The target is a RAMA domain-containing protein from Chitinophagaceae.

Target sequence, possibly a single domain of the protein: MSLSANTLKKTSITLKMLIDVGLLHAGQEIFCENPSIKGVINLDGSITVNVDGKDCHFEYLSGAARHIEKRSLNGWLYWHTSIEGEKFCIGSFRDQYLLNEKKPL

Starting nanobody, numbered sequentially like the target: QVQLVETGGGLVQAGGSLRLSCATSGFTIRFSSAGWYRQAPGKERELVASIYYGGNTKYADSVKGRFTISRDNAKNTISLEMNSLKPDDTAVYYCNIVSLRPDEGENWGQGTQVTVSS

Predicted structure:
Amino acid sequence: MSLSANTLKKTSITLKMLIDVGLLHAGQEIFCENPSIKGVINLDGSITVNVDGKDCHFEYLSGAARHIEKRSLNGWLYWHTSIEGEKFCIGSFRDQYLLNEKKPL
Amino acid sequence: QVQLVETGGGLVQAGGSLRLSCATSGFTIRFSSAGWYRQAPGKERELVASIYYGGNTKYADSVKGRFTISRDNAKNTISLEMNSLKPDDTAVYYCNIVSLRPDEGENWGQGTQVTVSS
């Protein structure tokens, strides 16, 4: 069995859920490096990224990453944001959500 | 080295108030979410209140309107103001802090006893 209860909970966590608890906000700027692409998180948890001067809309972080990299990859690790000059992958916010929302035994 | 120290517990009469404090050292809480959990004898540990990095709060239904969680990033402290205390609030209260920085991770305090007499 390759999945645990914690793994299943992690895969069910959405950007909308992170916005709802205030870990991220609508309009949160996100980016990747090499190539350098910028975008924002929308209120409904979707993403808008600017690729070659054109705004492209994606339902998921991984879909946006795939569009840029032309292969499947983990969008939670691919996309970053900056807080007071310090860079964090978006997955760090999901991990914090998971730990804070876990139920007592 | 990371340390979390809870203070402010004790014995109080029903209807009384206490303020718990969780002081952190070895990292800044600026990039952290935090929570207070409690465990009564023979019961499972339960969430009491949490405060996310972005400032939003969440409360257990049993404490809404009576308890307030707050943070002071400059003092590196998380607080729980407990008003209108009831005997059912008797438990050991634990501070929990989860950093956005992966190398800091999740940290727990050792707990402080709160006892509410009728």
């Amino acid at each position: 069995m390759s999945l645990s209860a914690n793994t299943l909970k992690k895969t069910s966590i959405t950007l909308k859920m992170l916005i709802d608890v205030g870990l991220l906000h609508a309009g949160q700027e996100i980016f990747c490096e090499n190539p350098s692409i910028k975008g924002v998180i929308n209120l409904d948890g979707s993403i808008t990224v600017n690729v070659d001067g054109k705004d492209c809309h994606f339902e998921y972080l991984s879909g946006a990453a795939r569009h840029i990299e032309k292969r499947s990859l983990n969008g939670w690790l691919y996309w970053h944001t900056s807080i007071e000059g310090e860079k964090f992958c978006i997955g760090s916010f999901r991990d914090q959500y998971l730990l804070n929302e876990k139920k007592p035994l | 080295q990371v340390q979390l120290v809870e203070t402010g517990g004790g014995l109080v009469q029903a209807g009384g108030s206490l303020r718990l404090s969780c002081a952190t050292s070895g990292f800044t809480i600026r990039f952290s979410s935090a929570g207070w959990y409690r465990q009564a004898p023979g019961k499972e540990r339960e969430l009491v209140a949490s405060i996310y990095y972005g400032g939003n709060t969440k409360y257990a239904d049993s404490v809404k309107g009576r308890f307030t969680i707050s943070r002071d990033n400059a003092k590196n402290t998380i607080s729980l103001e407990m008003n209108s205390l009831k005997p059912d609030d008797t438990a050991v209260y634990y501070c929990n802090i989860v950093s956005l920085r992966p190398d800091e991770g999740e940290n727990w305090g050792q707990g402080t006893q709160v006892t509410v007499s009728s």

All structures and binding outcomes described here are computed from modeled complexes rather than measured.

## Trial 1: positions 34, 52 and 101

Our model estimates that mutating Ala34 to Gln, Tyr52 to Val and Arg101 to Lys diminishes binding. In CDR2, Tyr52 lies against target Val21, Leu23 and Asn100 and hydrogen-bonds to Glu101, whereas the shorter valine reaches only Asn100, and the pose shifts. Lys101 preserves the CDR3 salt bridge to target Glu86, and position 34 makes no lasting contact either way. Losing the tyrosine is therefore the likeliest cost.

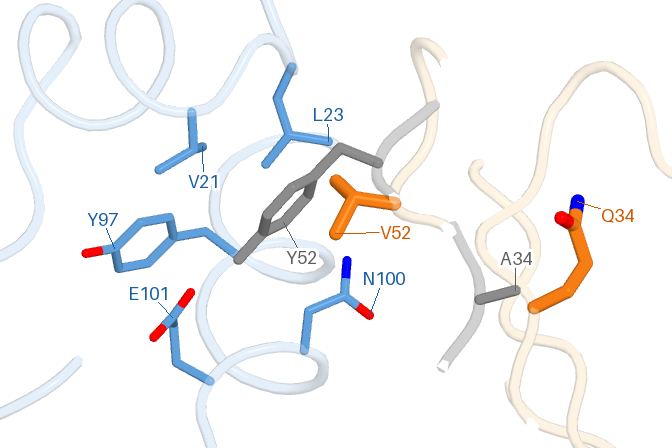
Tyr52 to Val and Ala34 to Gln with target Val21, Leu23, Asn100 and Glu101; old side chains are gray, new ones orange and target residues blue. These views use one predicted model apiece and draw its polar contacts as dashes; the text counts only contacts that most of the models share.

## Trial 2: positions 33, 54 and 101

According to the prediction, Ser33 to Thr, Gly54 to Tyr and Arg101 to Ser make the binder worse at holding the target. Tyr54 adds contacts with the target's Val21–Leu23 loop, but its neighbors Tyr52 and Asn56 let go of Val21. In CDR1, Thr33 keeps serine's hydrogen bond to target Gln96 but not that to Asn100, and Ser101 gives up the salt bridge to target Glu86. These losses apparently outweigh the gain.

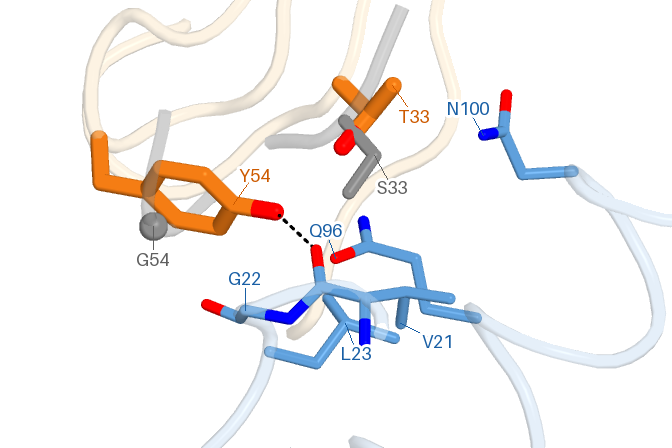
Ser33 to Thr and Gly54 to Tyr with target Val21, Gly22, Leu23, Gln96 and Asn100.

## Trial 3: positions 53 and 101

Taken together, Tyr53 to Arg and Arg101 to Tyr appear in the model to favor binding. Arg53 retains the contact with target Ile83 and adds a hydrogen bond to the Leu23 backbone. Tyr101 exchanges the salt bridge to target Glu86 for a hydrogen bond and rests against Phe88. Both thus combine polar and nonpolar contacts, which may offset the binder's lost bonds to target Glu101. This variant becomes the parent sequence.

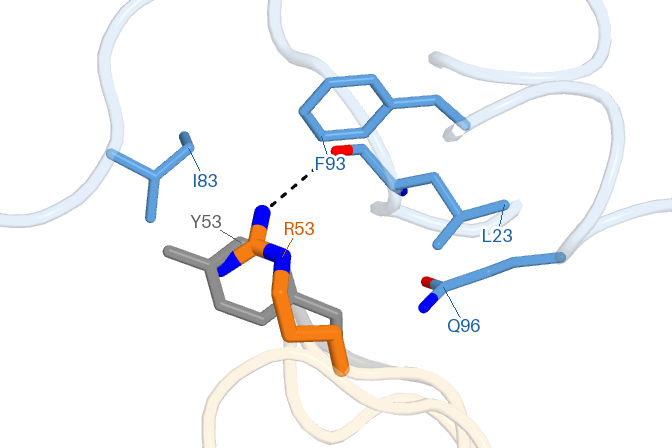
Tyr53 to Arg with target Leu23, Ile83, Phe93 and Gln96.

## Trial 4: positions 33 and 58

Judged against the parent sequence, the variant with Ser33 to Thr and Lys58 to Asn has a looser predicted hold on the target. Thr33 still bonds to target Gln96 and additionally touches Leu99. Lys58 leans on target Asn100, which the shorter asparagine only grazes, and binder Trp108 loses target Lys102. These two losses may account for the result.

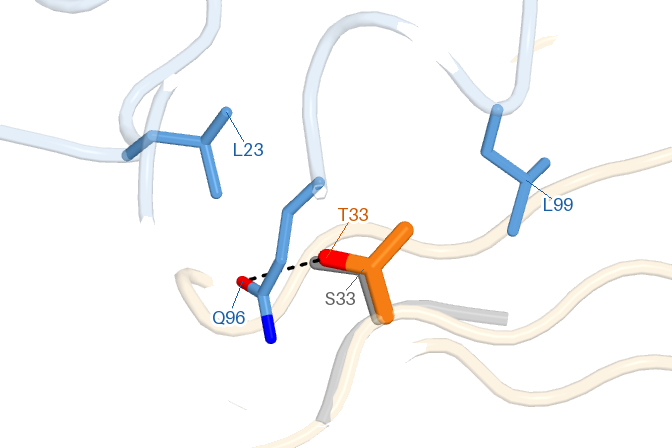
Ser33 to Thr with target Leu23, Gln96 and Leu99.

## Trial 5: positions 33, 54 and 101

Ser33 to Thr, Gly54 to Leu and Tyr101 to Arg are predicted to leave the binder better able to bind. Where glycine scarcely meets the target, Leu54 covers Gly22, Leu23, Leu24 and His25 and pairs backbone to backbone with Gly22. Thr33 adds contact with target Asn100, and Arg101 restores the salt bridge to Glu86. The pose shifts, and the newly covered loop plausibly contributes to the gain. All three mutations enter the parent sequence.

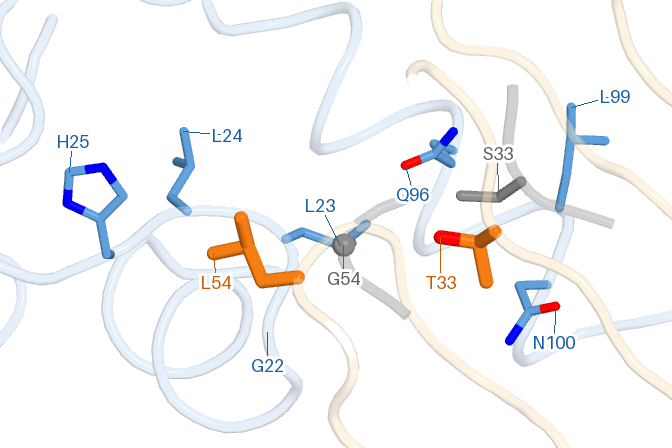
Ser33 to Thr and Gly54 to Leu with target Gly22 to His25, Gln96 and Asn100.

## Trial 6: positions 31, 56 and 101

Our model estimates that Phe31 to Tyr, Asn56 to Gly and Arg101 to Pro weaken binding. Tyr31 gains a hydrogen bond to target Glu84 but leaves Glu86, and Pro101, lying against target Phe88, has no charge to pair with that glutamate. Gly56 surrenders most of asparagine's contact with target Val21 and Gly22. Both edges of the site thus lose support.

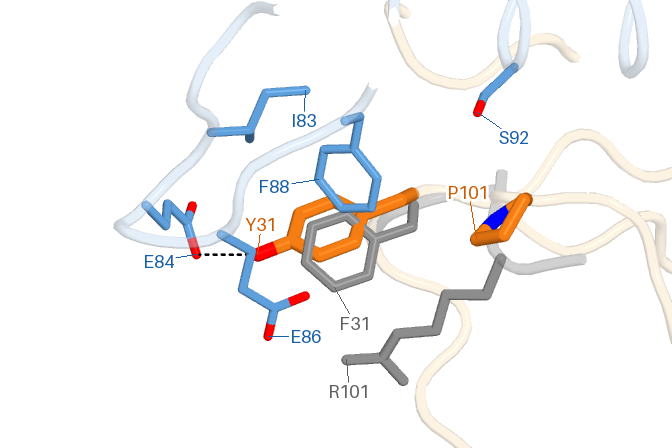
Phe31 to Tyr and Arg101 to Pro with target Ile83, Glu84, Glu86 and Phe88.

## Trial 7: positions 34 and 53

According to the prediction, Ala34 to Pro and Arg53 to Trp make the binder much worse at holding the target. The contacts do not explain this, since Trp53 keeps the bond to the target's Leu23 backbone and adds packing against Leu23, Ile83 and Phe93. Position 34 stays out of contact, but proline there may disturb the strand supporting CDR1.

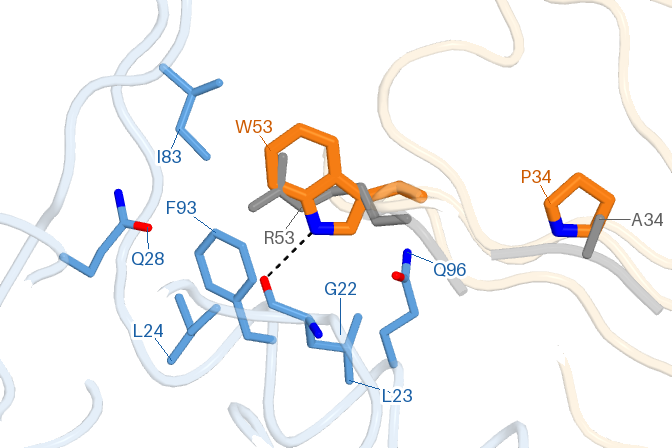
Arg53 to Trp and Ala34 to Pro with target Leu23, Ile83 and Phe93.

## Trial 8: positions 50 and 53

In combination, Ser50 to Gly and Arg53 to Lys appear in the model to disfavor binding strongly. Lys53 keeps the positive charge but loses the hydrogen bond to the target's Leu23 backbone. Gly50 drops a marginal contact with target Asn100 and may loosen the base of CDR2. Such modest contact changes explain the large decline only in part.

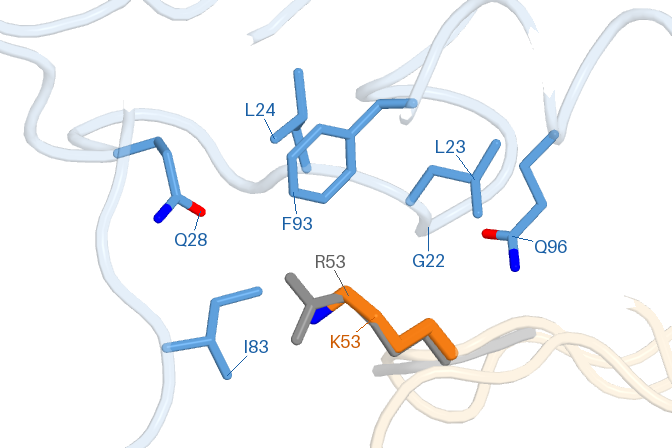
Arg53 to Lys with target Gly22, Leu23, Ile83 and Phe93.

## Trial 9: positions 30, 32 and 54

With Arg30 to Lys, Ser32 to Leu and Leu54 to Trp, the predicted hold is far looser than that of the parent sequence. Lys30 fails to maintain arginine's salt bridge to target Glu84, the clearest loss. Trp54 merely reproduces leucine's contacts despite its bulk, and Leu32, like serine, only brushes target Gln96.

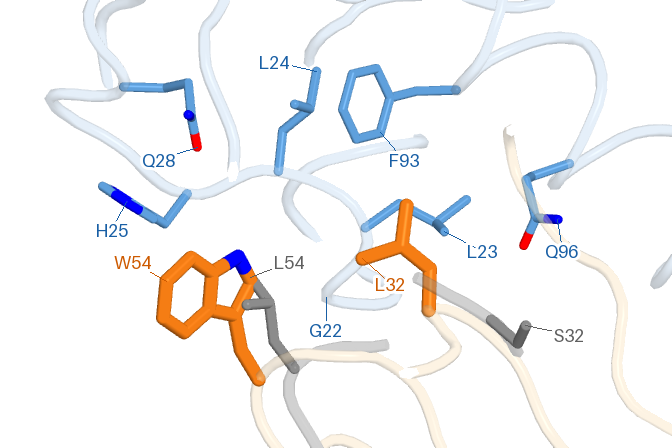
Leu54 to Trp and Ser32 to Leu with target Gly22 to His25 and Gln96.

## Trial 10: positions 54, 98 and 100

Leu54 to Phe, Val98 to Pro and Leu100 to Ile are expected to leave the binder far less able to bind. No reliable pose emerges, so any explanation is tentative. In the parent sequence, Val98 makes a backbone hydrogen bond to target Gln96, and Leu100 nestles among target Phe88, Ser92, Phe93 and Gln96. Proline lacks an amide hydrogen and, with the β-branched isoleucine, could distort this part of CDR3.

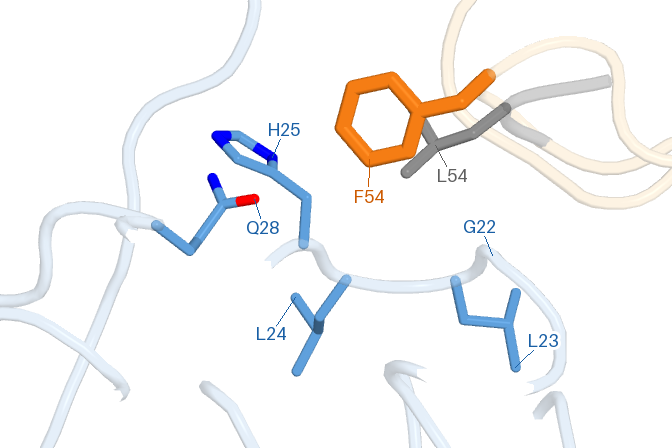
Leu54 to Phe with target Gly22 to His25 and Gln28.

## Trial 11: positions 30, 52 and 56

Our model estimates that Arg30 to Tyr, Tyr52 to Met and Asn56 to Thr reduce binding. Tyr30 replaces the salt bridge to target Glu84 with a hydrogen bond and packing. Met52 retains only target Leu23, losing Val21, Gly22 and the hydrogen bonds to Asn100 and Glu101, while Thr56 hardly reaches the loop. As with valine, the result suggests that position 52 benefits from tyrosine's broad ring.

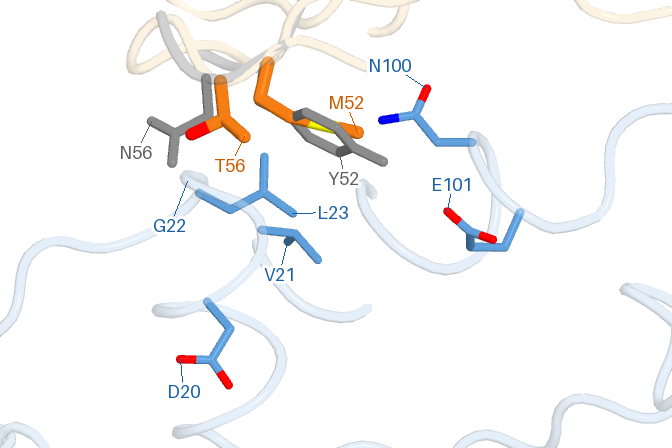
Tyr52 to Met and Asn56 to Thr with target Val21 to Leu23, Asn100 and Glu101.

## Trial 12: positions 56, 96 and 100

According to the prediction, Asn56 to Thr, Asn96 to Pro and Leu100 to Glu greatly worsen the binder's hold. Glu100 brings a charge to a largely aromatic patch, probably a poor match, and loses leucine's packing against target Ser92, Phe93 and Gln96. Pro96 forfeits the hydrogen bond to target Lys103. The pose shifts, with Thr56 now bonding to the target's Val21 backbone.

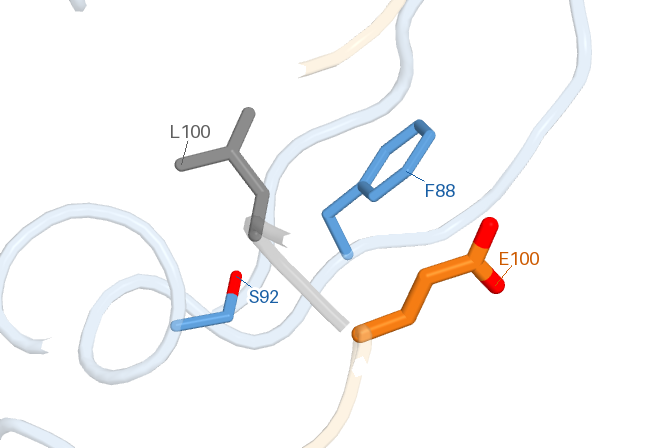
Leu100 to Glu with target Phe88 and Ser92, the old binder superposed on the new pose.

## Trial 13: positions 31, 56 and 98

Together, Phe31 to His, Asn56 to Val and Val98 to Trp appear in the model to be strongly unfavorable for binding. His31 loses target Glu86 and the backbone bond to Gln96, and Val56 loses target Gly22. Trp98 packs against target Asn100 and Lys103 instead of Gln96 and Leu99, suggesting that it is too large for valine's place on the helix.

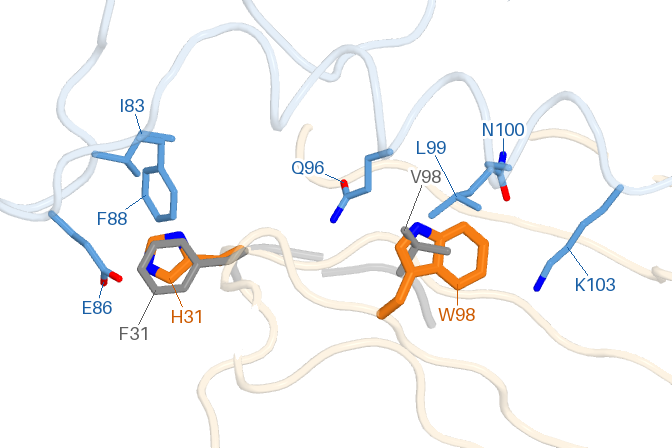
Phe31 to His and Val98 to Trp with target Ile83, Phe88, Gln96, Leu99, Asn100 and Lys103.

## Trial 14: positions 32, 54 and 99

The variant with Ser32 to Asp, Leu54 to His and Ser99 to Ala has a much looser computed hold than the parent sequence. His54 gains a hydrogen bond to target His25 but abandons Leu23 and Leu24, seemingly a poor exchange for nonpolar packing. Positions 32 and 99 remain peripheral, although neighboring Thr33 loses its bond to target Gln96.

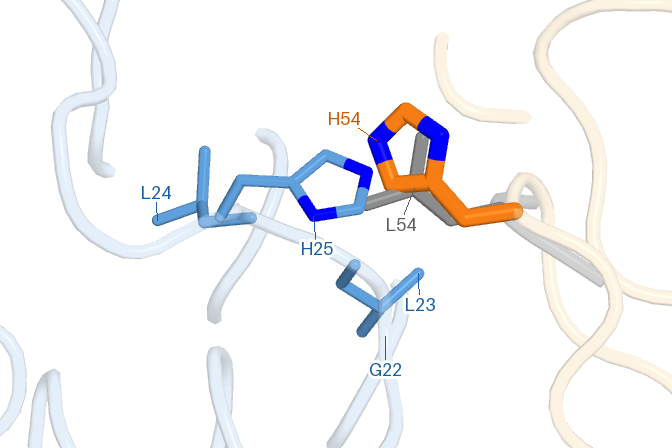
Leu54 to His with target Gly22, Leu23, Leu24 and His25.

## Trial 15: positions 33, 53 and 96

Thr33 to Ile, Arg53 to Ser and Asn96 to Lys are predicted to leave the binder better able to bind. Ile33 gives up the hydrogen bond to target Gln96 but spans Leu23, Gln96 and Asn100, forming a hydrophobic link between loop and helix. Lys96 bonds to the side chain and backbone of target Asn100, where asparagine engaged Lys103. These gains apparently outweigh Ser53's loss of the bond to target Leu23. The variant becomes the parent sequence.

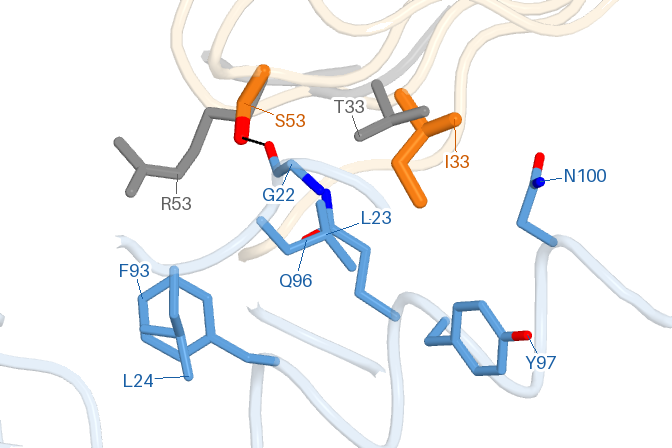
Thr33 to Ile and Arg53 to Ser with target Gly22, Leu23, Gln96 and Asn100.

## Trial 16: positions 31, 54 and 100

Our model estimates that Phe31 to Tyr, Leu54 to Ile and Leu100 to Tyr sharply diminish binding. Of leucine's four target partners, Tyr100 keeps only Phe88, as though the ring does not fit. Tyr31 trades target Phe88 for Glu84, and Ile54 loses target Leu23. Each substitution thus sheds a hydrophobic contact.

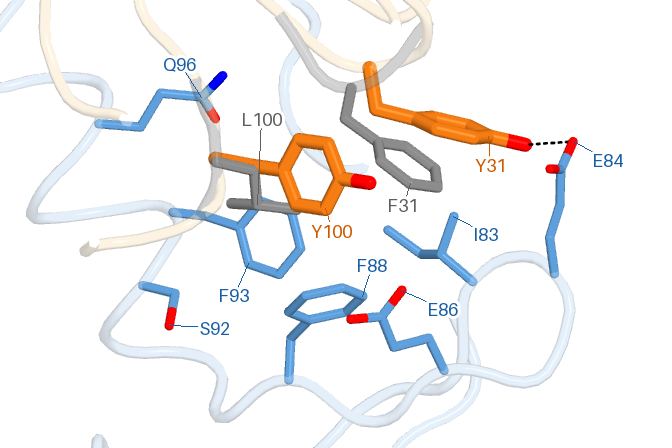
Leu100 to Tyr and Phe31 to Tyr with target Ile83, Glu84, Phe88, Ser92, Phe93 and Gln96.

## Trial 17: positions 31, 32 and 33

According to the prediction, Phe31 to Tyr, Ser32 to Pro and Ile33 to Tyr make the binder far worse at holding the target. The complex cannot be modeled with confidence. Tyr33 may overfill isoleucine's space among target Leu23, Gln96 and Asn100, and Pro32 may bend the stretch of CDR1 through which residue 31 bonds to Gln96.

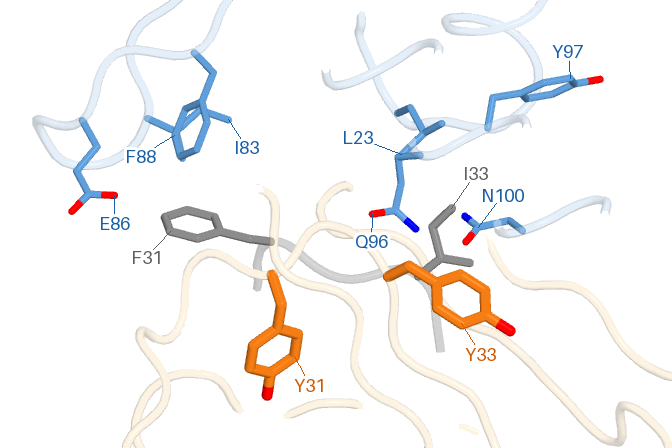
Ile33 to Tyr and Phe31 to Tyr with target Leu23, Ile83, Phe88, Gln96 and Asn100.

## Trial 18: positions 31, 52 and 98

Taken together, Phe31 to Trp, Tyr52 to Thr and Val98 to Ser appear in the model to disfavor binding markedly. Trp31 preserves phenylalanine's contacts and adds target Glu86. Ser98, however, keeps only its backbone bond, losing valine's packing against target Gln96, Leu99 and Asn100. Thr52 leaves target Val21 and bonds to Gly22, which Leu54 releases. The two smaller side chains are the likelier cause.

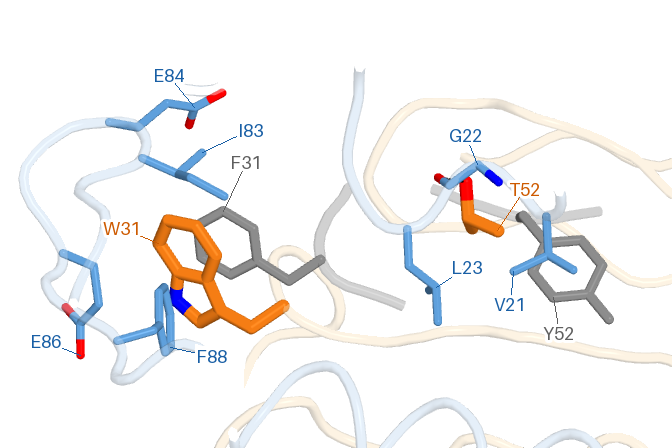
Phe31 to Trp and Tyr52 to Thr with target Val21 to Leu23, Ile83, Glu86 and Phe88.

## Trial 19: positions 33 and 54

Judged against the parent sequence, the variant with Ile33 to Thr and Leu54 to Gly has a far looser predicted hold. Thr33 no longer reaches target Leu23, and Gly54 loses both the packing along the target's Gly22–His25 loop and the backbone bond to Gly22. This supports a role for the two aliphatic side chains, without separating their contributions.

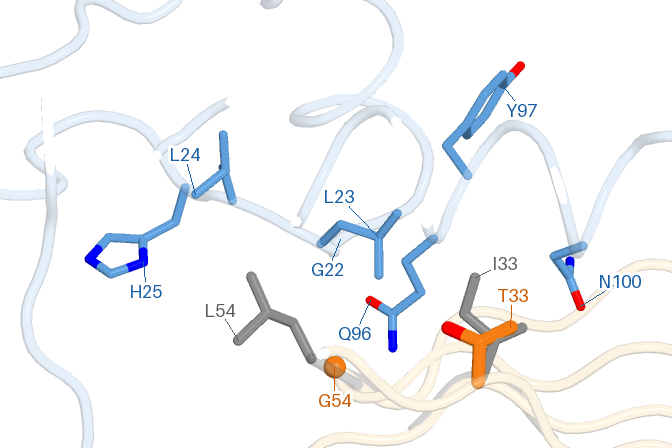
Ile33 to Thr and Leu54 to Gly with target Gly22 to His25, Gln96 and Asn100.

## What the predictions favor

The best design is that of trial 15, which has a confidently modeled interface and is predicted to bind far better than the starting nanobody. Its net mutations are Ser33 to Ile, Tyr53 to Ser, Gly54 to Leu and Asn96 to Lys.

Final sequence: QVQLVETGGGLVQAGGSLRLSCATSGFTIRFSIAGWYRQAPGKERELVASIYSLGNTKYADSVKGRFTISRDNAKNTISLEMNSLKPDDTAVYYCKIVSLRPDEGENWGQGTQVTVSS

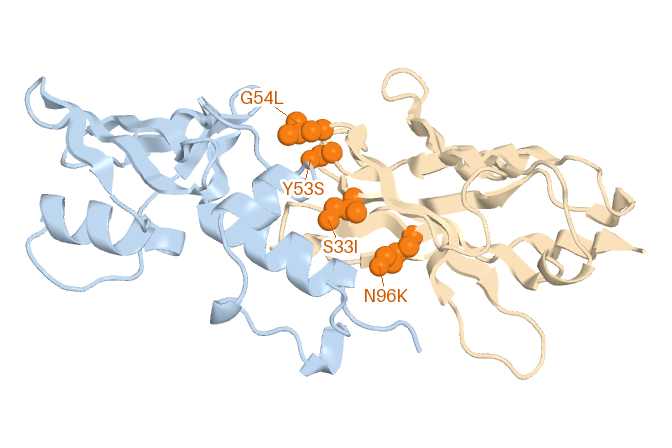
The final complex, with the target pale blue, the binder pale orange and side chains that differ from the start as orange spheres.

Because every trial combines mutations, preferences at single positions remain inferences. The predictions favor a binder that covers the target's Val21–His25 loop with Tyr52, Leu54 and Asn56, and links that loop to the helix bearing Gln96 through the aliphatic Ile33. Along the helix they favor a compact hydrophobic Val98, with Lys96 donating hydrogen bonds to target Asn100. The patch formed by target Ile83, Phe88 and Phe93 suits the binder's Phe31 and Leu100, while the adjacent target Glu84 and Glu86 pair with Arg30 and Arg101. Position 53 can remain small.

The predictions argue against charge or an aromatic ring at binder position 100, a bulky or polar residue at 98, and smaller side chains at 52. At position 54, aromatic residues, isoleucine and a return to glycine all occur only in variants predicted to bind less well, as does every proline introduced. An added hydrogen bond seldom appears to repay the loss of well-fitted hydrophobic packing.